Mutating a minibinder against a fungal CoA-binding domain

The starting design was a 66-residue helical minibinder that sat with its third and fourth helices against a CoA-binding domain-containing protein from Agaricomycetes. All structures and binding outcomes here were computed rather than measured.

Target sequence: MAAAAEIKKAFLSAPKYAVVGASKDQSKFGTKVLKWYLARDKDATPIHPKEDELEGITALRALTDLPDPTKTSVSIITPAKVTLGVLEQAKALSIPALWLQPGAEDEAVVKYIKENLADRVIYGGPCILVEGDSIIRSLS

Starting binder: QLPYMLSREEVEKLLKKKFGDKFDDFKKKNPEKFEEFLKSYEILQRNYGMEDPKKMALILFKGRMQ

Predicted structure:
Amino acid sequence: MAAAAEIKKAFLSAPKYAVVGASKDQSKFGTKVLKWYLARDKDATPIHPKEDELEGITALRALTDLPDPTKTSVSIITPAKVTLGVLEQAKALSIPALWLQPGAEDEAVVKYIKENLADRVIYGGPCILVEGDSIIRSLS
Amino acid sequence: QLPYMLSREEVEKLLKKKFGDKFDDFKKKNPEKFEEFLKSYEILQRNYGMEDPKKMALILFKGRMQ
């Protein structure tokens, strides 16, 4: 099993990022995460079932629309039931790394991760807004 | 205006109300992890001004009880 620190480093070493759970609401956790990537010049794409554009970036409808899913790290900021569906898509697409923000999981989601996505998922409390910059610094 | 943030005392009251004896046991057995949680909460609220400071405290703590 990979150490938690190594999973976080792998996540932030990707050339592309996707954010599931951003919206037009500037106060929401997912929108703050999308803006976090953009402020750091990361190639981040919002995934939204209905919005055509978020933060000036064209949104995709689902992970299945990603051009390079196997090179894309995915941030997930959704209710647990939605999270589970996103993880099922991510497994099918061989998404290499995922980061669940606090509040995105429940018992069923954790069970799915352990059985299907071991060593690819950050969950259980870590927040990219808190830890992301120190991890990026550690990569140089 | 400064972002609203619960004091340590307010956070502890909230967590005790929500999680009862599980909160007491976690804090007793994991004092360092509890301090790490408080620091993460402070960073999020101070730097990002999360809209619902009580909900954020609950979410952050629940993730750490595992």
């Amino acid at each position: 099993m990979a150490a938690a620190a190594e999973i976080k480093k792998a996540f932030l070493s990707a050339p592309k990022y996707a954010v599931v759970g951003a919206s037009k609401d500037q106060s929401k956790f997912g929108t703050k995460v999308l803006k976090w990537y953009l402020a750091r010049d990361k190639d981040a794409t919002p995934i939204h079932p209905k919005e055509d554009e978020l933060e000036g970036i064209t949104a995709l409808r689902a992970l299945t629309d990603l051009p390079d899913p196997t090179k894309t790290s995915v941030s997930i900021i959704t209710p647990a039931k939605v999270t589970l569906g996103v993880l099922e898509q991510a497994k099918a697409l061989s998404i290499p790394a995922l980061w669940l923000q606090p509040g995105a999981e429940d018992e069923a989601v954790v069970k799915y991760i352990k059985e299907n996505l071991a060593d690819r998922v950050i969950y259980g409390g870590p927040c990219i807004l808190v830890e992301g910059d120190s991890i990026i610094r550690s990569l140089s | 205006q400064l972002p609203y943030m619960l004091s340590r005392e307010e956070v502890e009251k909230l967590l005790k109300k929500k999680f009862g004896d599980k909160f007491d046991d976690f804090k007793k057995k994991n004092p360092e992890k509890f301090e790490e949680f408080l620091k993460s909460y402070e960073i999020l609220q101070r730097n990002y001004g999360m809209e619902d400071p009580k909900k954020m405290a609950l979410i952050l703590f629940k993730g750490r009880m595992q």

On the binder's third helix, Ser40 and Ile43 lay against target Val130, and Leu44 against Cys127, Leu129 and Val130. Binder Tyr48 touched target Lys32 and Leu129 and made a backbone hydrogen bond with Lys32. In the following loop, Met50 rested on target Phe29 and Lys32, while Glu51 hydrogen-bonded to Ser27. From the fourth helix, Met56 met target Phe29, Ile59 met Pro102 and Gly103, and Leu60 met Pro102. Every mutation below was in the binder, and each candidate was made from, and compared with, the best so far, called the working design.

The first candidate changed leucine 44 to glutamate and isoleucine 59 to valine, and scored far below the start. No reliable binding position emerged. Glutamate would put a charge against the target's nonpolar Cys127, Leu129 and Val130, and valine would have less reach toward Pro102, so either could have been responsible.

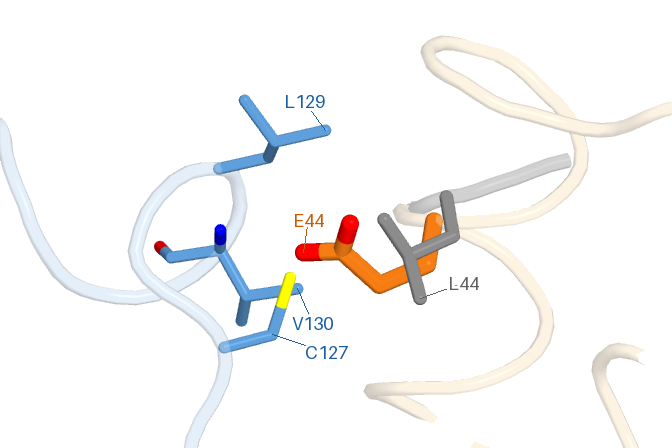
Leucine 44 to glutamate, overlaid on the earlier pose beside target Cys127, Leu129 and Val130, with the old side chain gray, the new one orange and target residues blue. These views use one predicted model apiece and draw its polar contacts as dashes; the text goes by what most predictions agree on, which may be fewer bonds.

Isoleucine 43 to lysine with methionine 50 to phenylalanine scored above the start and became the working design. Lys43 kept the contact with target Val130 and added a hydrogen bond to its backbone. Phe50 covered target Phe29 and Lys32 as methionine had, and a flat ring plausibly suited those aromatic and aliphatic surfaces. The pair advanced despite losing the Leu44 contact with target Cys127 and the Tyr48 hydrogen bond.

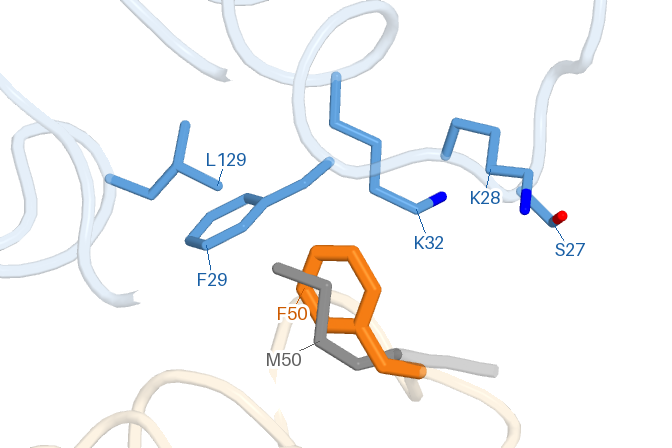
Methionine 50 to phenylalanine, with target Ser27, Phe29, Lys32 and Leu129.

Next came asparagine 30 to glutamate and glycine 63 to serine, a candidate expected to be a stronger binder, and both were kept. Loop position 30 had no lasting target contact either way. Gly63, on the fourth helix, had only grazed target Gly124 and Gly125, whereas serine nestled against Pro102 and hydrogen-bonded to Glu105 and the Gly125 backbone. That made serine the likelier contributor, though it was not tested alone.

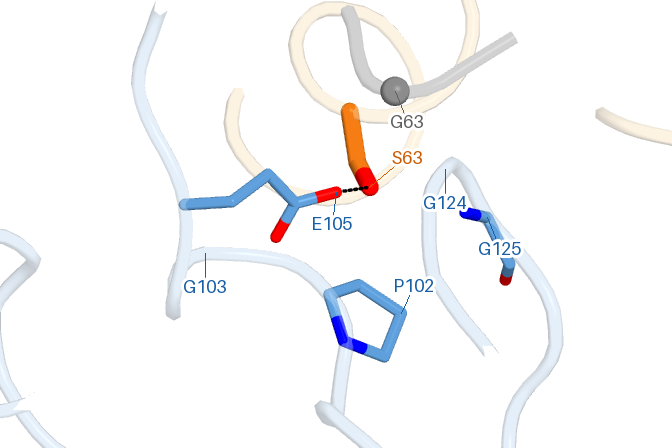
Glycine 63 to serine, with target Pro102, Glu105, Gly124 and Gly125.

Changing isoleucine 59 to phenylalanine and glutamine 66 to lysine gave a far lower score. The complex could not be modelled with confidence. A ring may have been too bulky against target Pro102. The terminal Gln66 had lain along target Glu105 and Asp106, where lysine looked a sensible charge match, yet the pair showed no benefit.

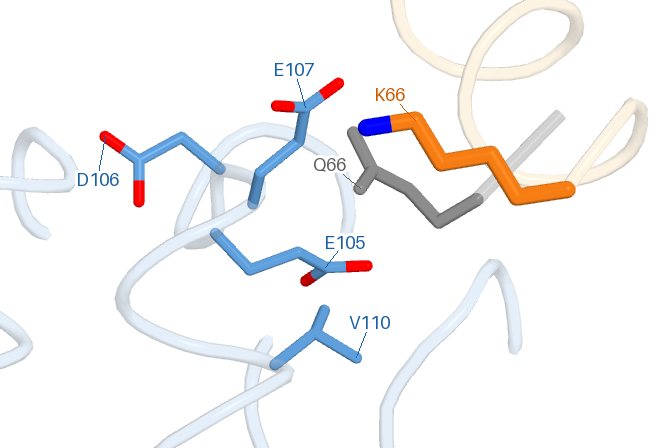
Glutamine 66 to lysine, with target Glu105, Asp106, Glu107 and Val110.

With serine 63 to threonine and arginine 64 to asparagine, the candidate was expected to be a much weaker binder. Thr63 still touched target Pro102, but traded the hydrogen bonds to Glu105 and Gly125 for one to the Gly103 backbone. Asn64 merely brushed target Gly125, where arginine had rested. Gains around binder Tyr48, Glu51 and Met56 did not compensate, suggesting that the fit along these target loops mattered.

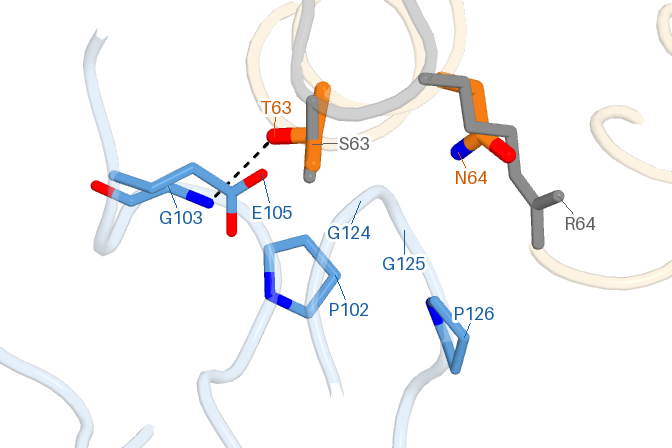
Serine 63 to threonine and arginine 64 to asparagine, with target Pro102, Gly103, Glu105 and Gly125.

Leucine 44 to tyrosine plus phenylalanine 50 to tyrosine scored far below the working design. Its placement on the target was uncertain. Tyr44 may have crowded target Leu129 and Val130, or the added hydroxyl at 50 may have lacked a partner near Phe29.

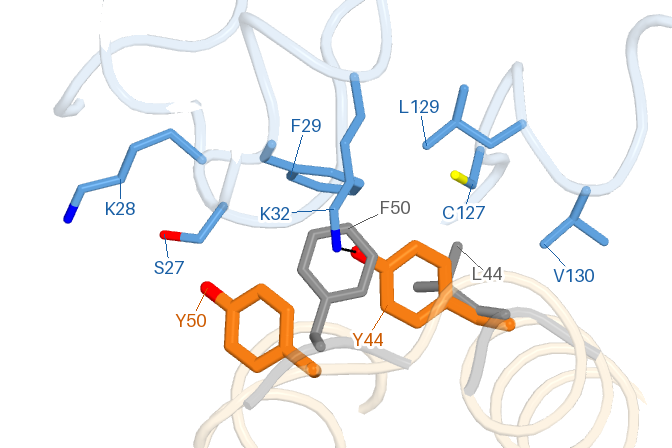
Leucine 44 and phenylalanine 50 to tyrosine, with target Phe29, Lys32, Leu129 and Val130.

A candidate carrying glutamine 45 to methionine and phenylalanine 50 to asparagine also fell far below. Position 45, on the third helix, stayed clear of the target. Asn50 touched target Ser27 and hydrogen-bonded to Lys32 but left Phe29, so a polar contact seemed a poor substitute for the ring, even with binder Met56 now reaching Phe29.

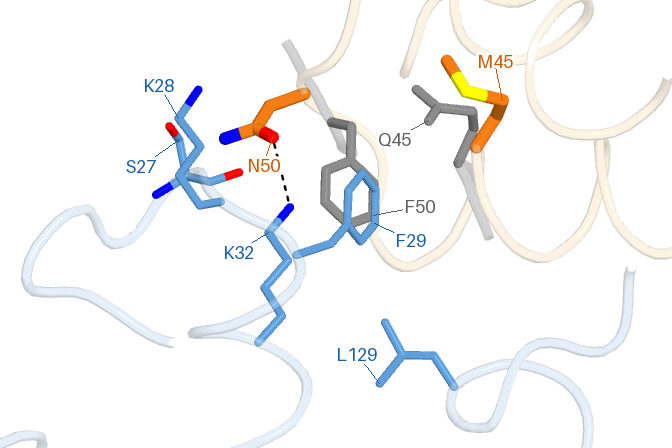
Phenylalanine 50 to asparagine and glutamine 45 to methionine, with target Ser27, Phe29 and Lys32.

Tyrosine 48 to leucine, combined with isoleucine 59 to valine, was expected to give a much weaker binder. No dependable pose was found. Both mutations trimmed side chains at the interface, one against target Lys32 and Leu129 and the other against Pro102, so lost packing was a plausible cause.

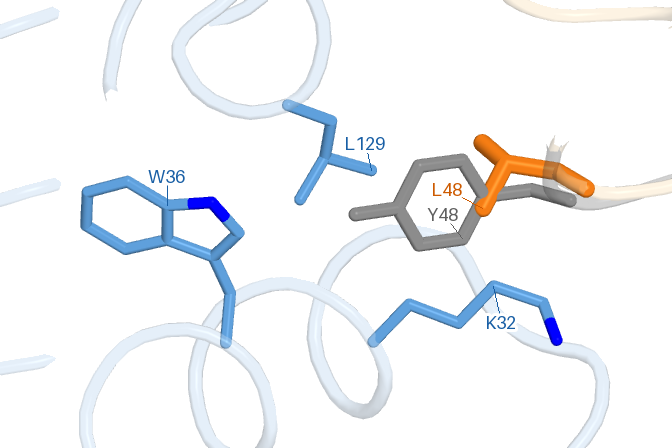
Tyrosine 48 to leucine, overlaid on the earlier pose beside target Lys32, Trp36 and Leu129.

Phenylalanine 50 to glutamine and arginine 64 to threonine together scored far lower. Again the binder had no well-defined position. The candidate had given up both the ring on target Phe29 and the long side chain over Gly125, and their effects could not be separated.

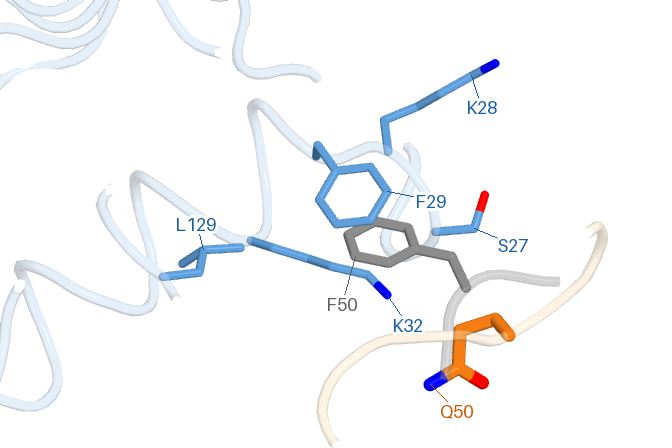
Phenylalanine 50 to glutamine, with target Ser27, Phe29 and Lys32.

The pairing of glutamate 51 to glycine with isoleucine 59 to methionine landed far below the working design. Gly51 lost only a faint contact with target Ser27, while Met59 kept Pro102 and also reached Phe29 and Gly103. The contacts did not explain the drop, although both replacements were more flexible and may have loosened the binder.

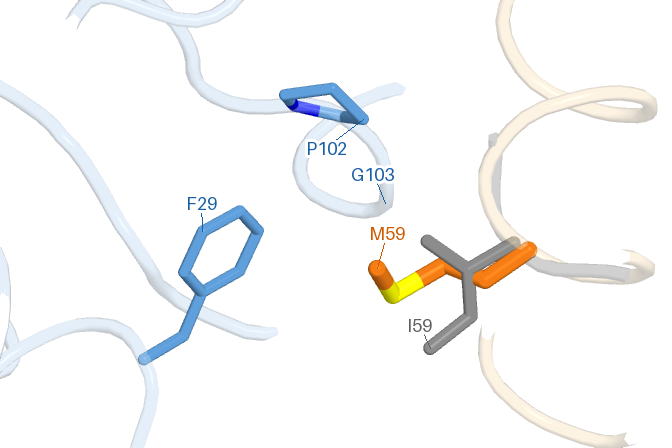
Isoleucine 59 to methionine, with target Phe29, Pro102 and Gly103.

When tyrosine 48 went to glutamine and serine 63 to alanine, the expectation was a much weaker binder. The model settled on no trustworthy arrangement. Alanine lacked the hydroxyl for hydrogen bonding near target Glu105 and Gly125, and glutamine offered less nonpolar surface to Lys32 and Leu129.

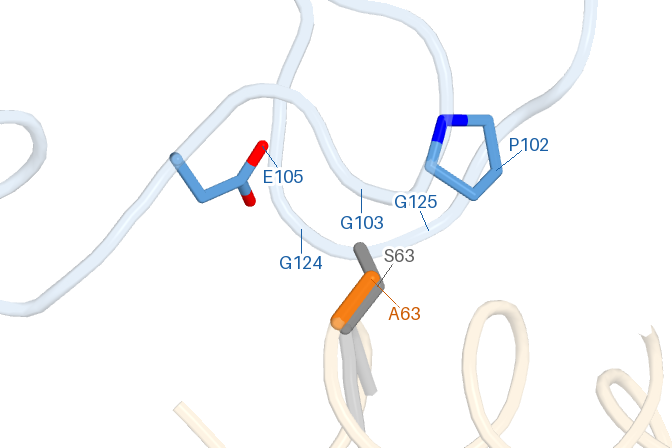
Serine 63 to alanine, with target Pro102, Glu105 and Gly125.

Tyrosine 48 to glutamine, now with arginine 64 to tyrosine, scored far below as well. Gln48 kept target Leu129 and made a backbone hydrogen bond with Lys32, but no longer packed against that lysine. Tyr64 lay on target Gly125 as arginine had, so the contacts pointed more toward position 48.

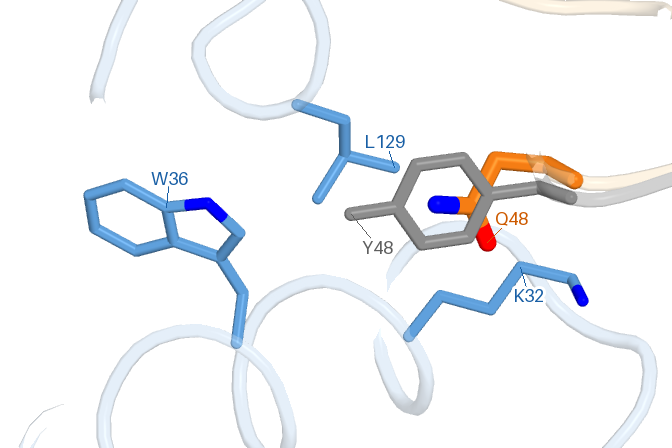
Tyrosine 48 to glutamine, with target Lys32, Trp36 and Leu129.

Serine 40 to alanine with arginine 64 to tyrosine scored above the working design and replaced it. Ser40 had by then been only skimming target Val130; alanine, nonpolar and helix-friendly, sat against it. Tyr64 covered target Gly125, whose exposed backbone could suit a flat ring, and binder Met56 regained Phe29. Credit could not be divided, but Tyr64 was evidently tolerated here, strengthening the case against Gln48.

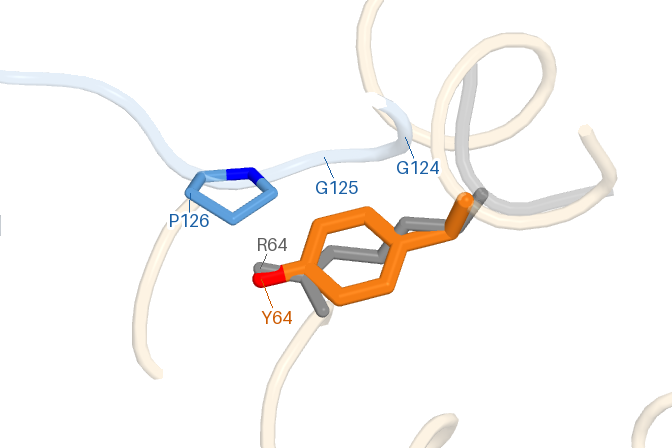
Arginine 64 to tyrosine, with target Gly124, Gly125 and Pro126.

Tyrosine 4 to serine and aspartate 25 to asparagine produced an expected weaker binder. Neither position, in the opening loop and second helix respectively, held the target before or after. Binder Glu51 even gained contact with target Ser27, so the interface offered no explanation.

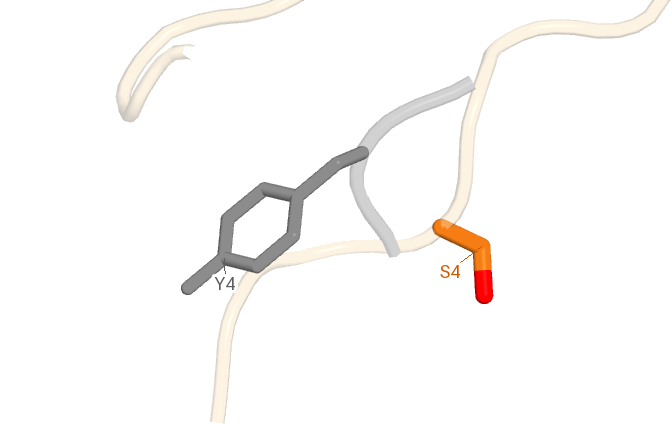
Tyrosine 4 to serine, with no target residue near enough to draw.

Glutamine 45 to methionine with asparagine 47 to aspartate scored about level with the working design and was not kept. Neither third-helix position engaged the target, though binder Lys43 lost its hydrogen bond to target Val130. The apparent tolerance of Met45 suggested that Asn50 had caused the earlier drop.

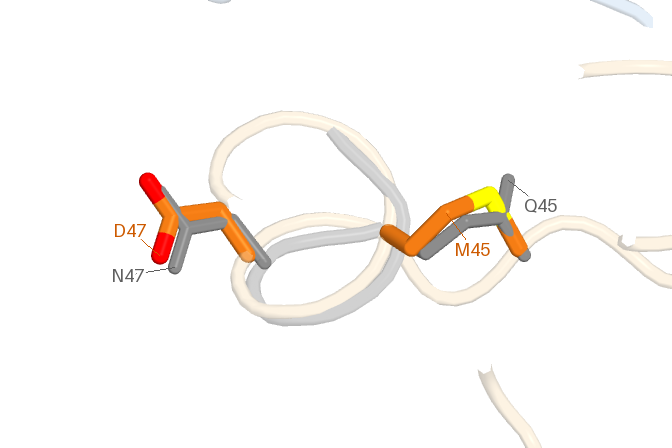
Glutamine 45 to methionine and asparagine 47 to aspartate, with no target residue near enough to draw.

Phenylalanine 50 to lysine and glutamine 66 to threonine scored far below the working design. Lys50 lost hold of target Phe29 and Lys32, perhaps repelled by the latter's like charge. The shorter Thr66 kept target Glu105 and Val110 but lost Asp106.

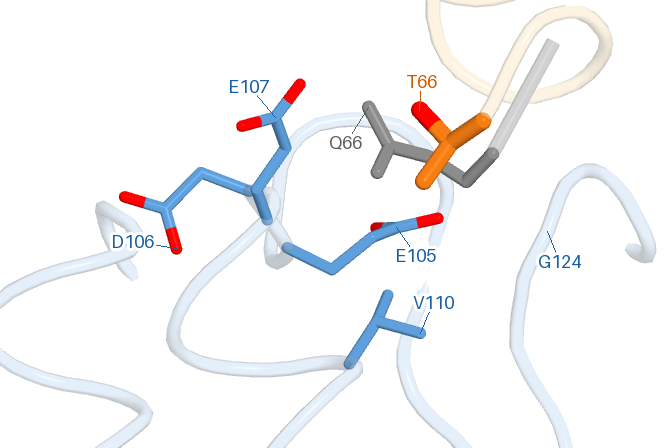
Glutamine 66 to threonine, with target Glu105, Asp106 and Val110.

The best design overall therefore carried Glu30, Ala40, Lys43, Phe50, Ser63 and Tyr64. It had a confidently modelled interface and was expected to be a much stronger binder than the start.

Final binder: QLPYMLSREEVEKLLKKKFGDKFDDFKKKEPEKFEEFLKAYEKLQRNYGFEDPKKMALILFKSYMQ

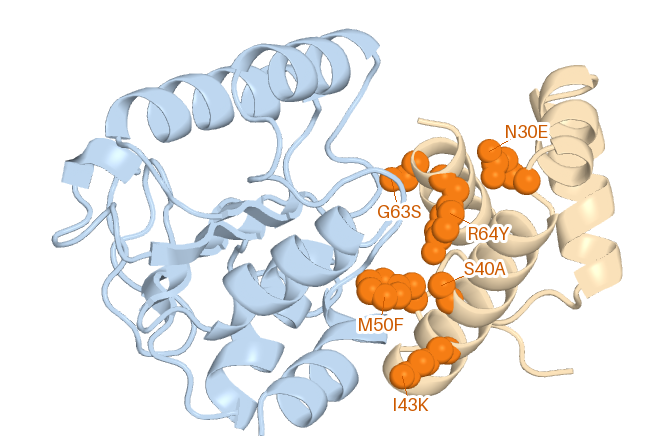
The final complex, with the target pale blue, the binder pale orange and side chains that differ from the start as orange spheres.

With the caution that mutations always came in pairs, the predictions favored nonpolar packing on the target's Cys127, Leu129 and Val130, supplied by a small Ala40 and a medium-sized Leu44, with Lys43 reaching the Val130 backbone. Around target Phe29, Lys32 and Leu129, they favored rings at binder positions 48 and 50, supported by Met56. Target Pro102 was best served by Ile59 and Leu60, and Glu105 and Gly125 by a small hydrogen-bonding Ser63, with Tyr64 over the glycine and Gln66 along Glu105, Asp106 and Val110. The predictions argued against charge or extra bulk at 44, polar replacements at 50, smaller residues at 48, and altering Ile59, Ser63 or Gln66, even where a replacement made new contacts.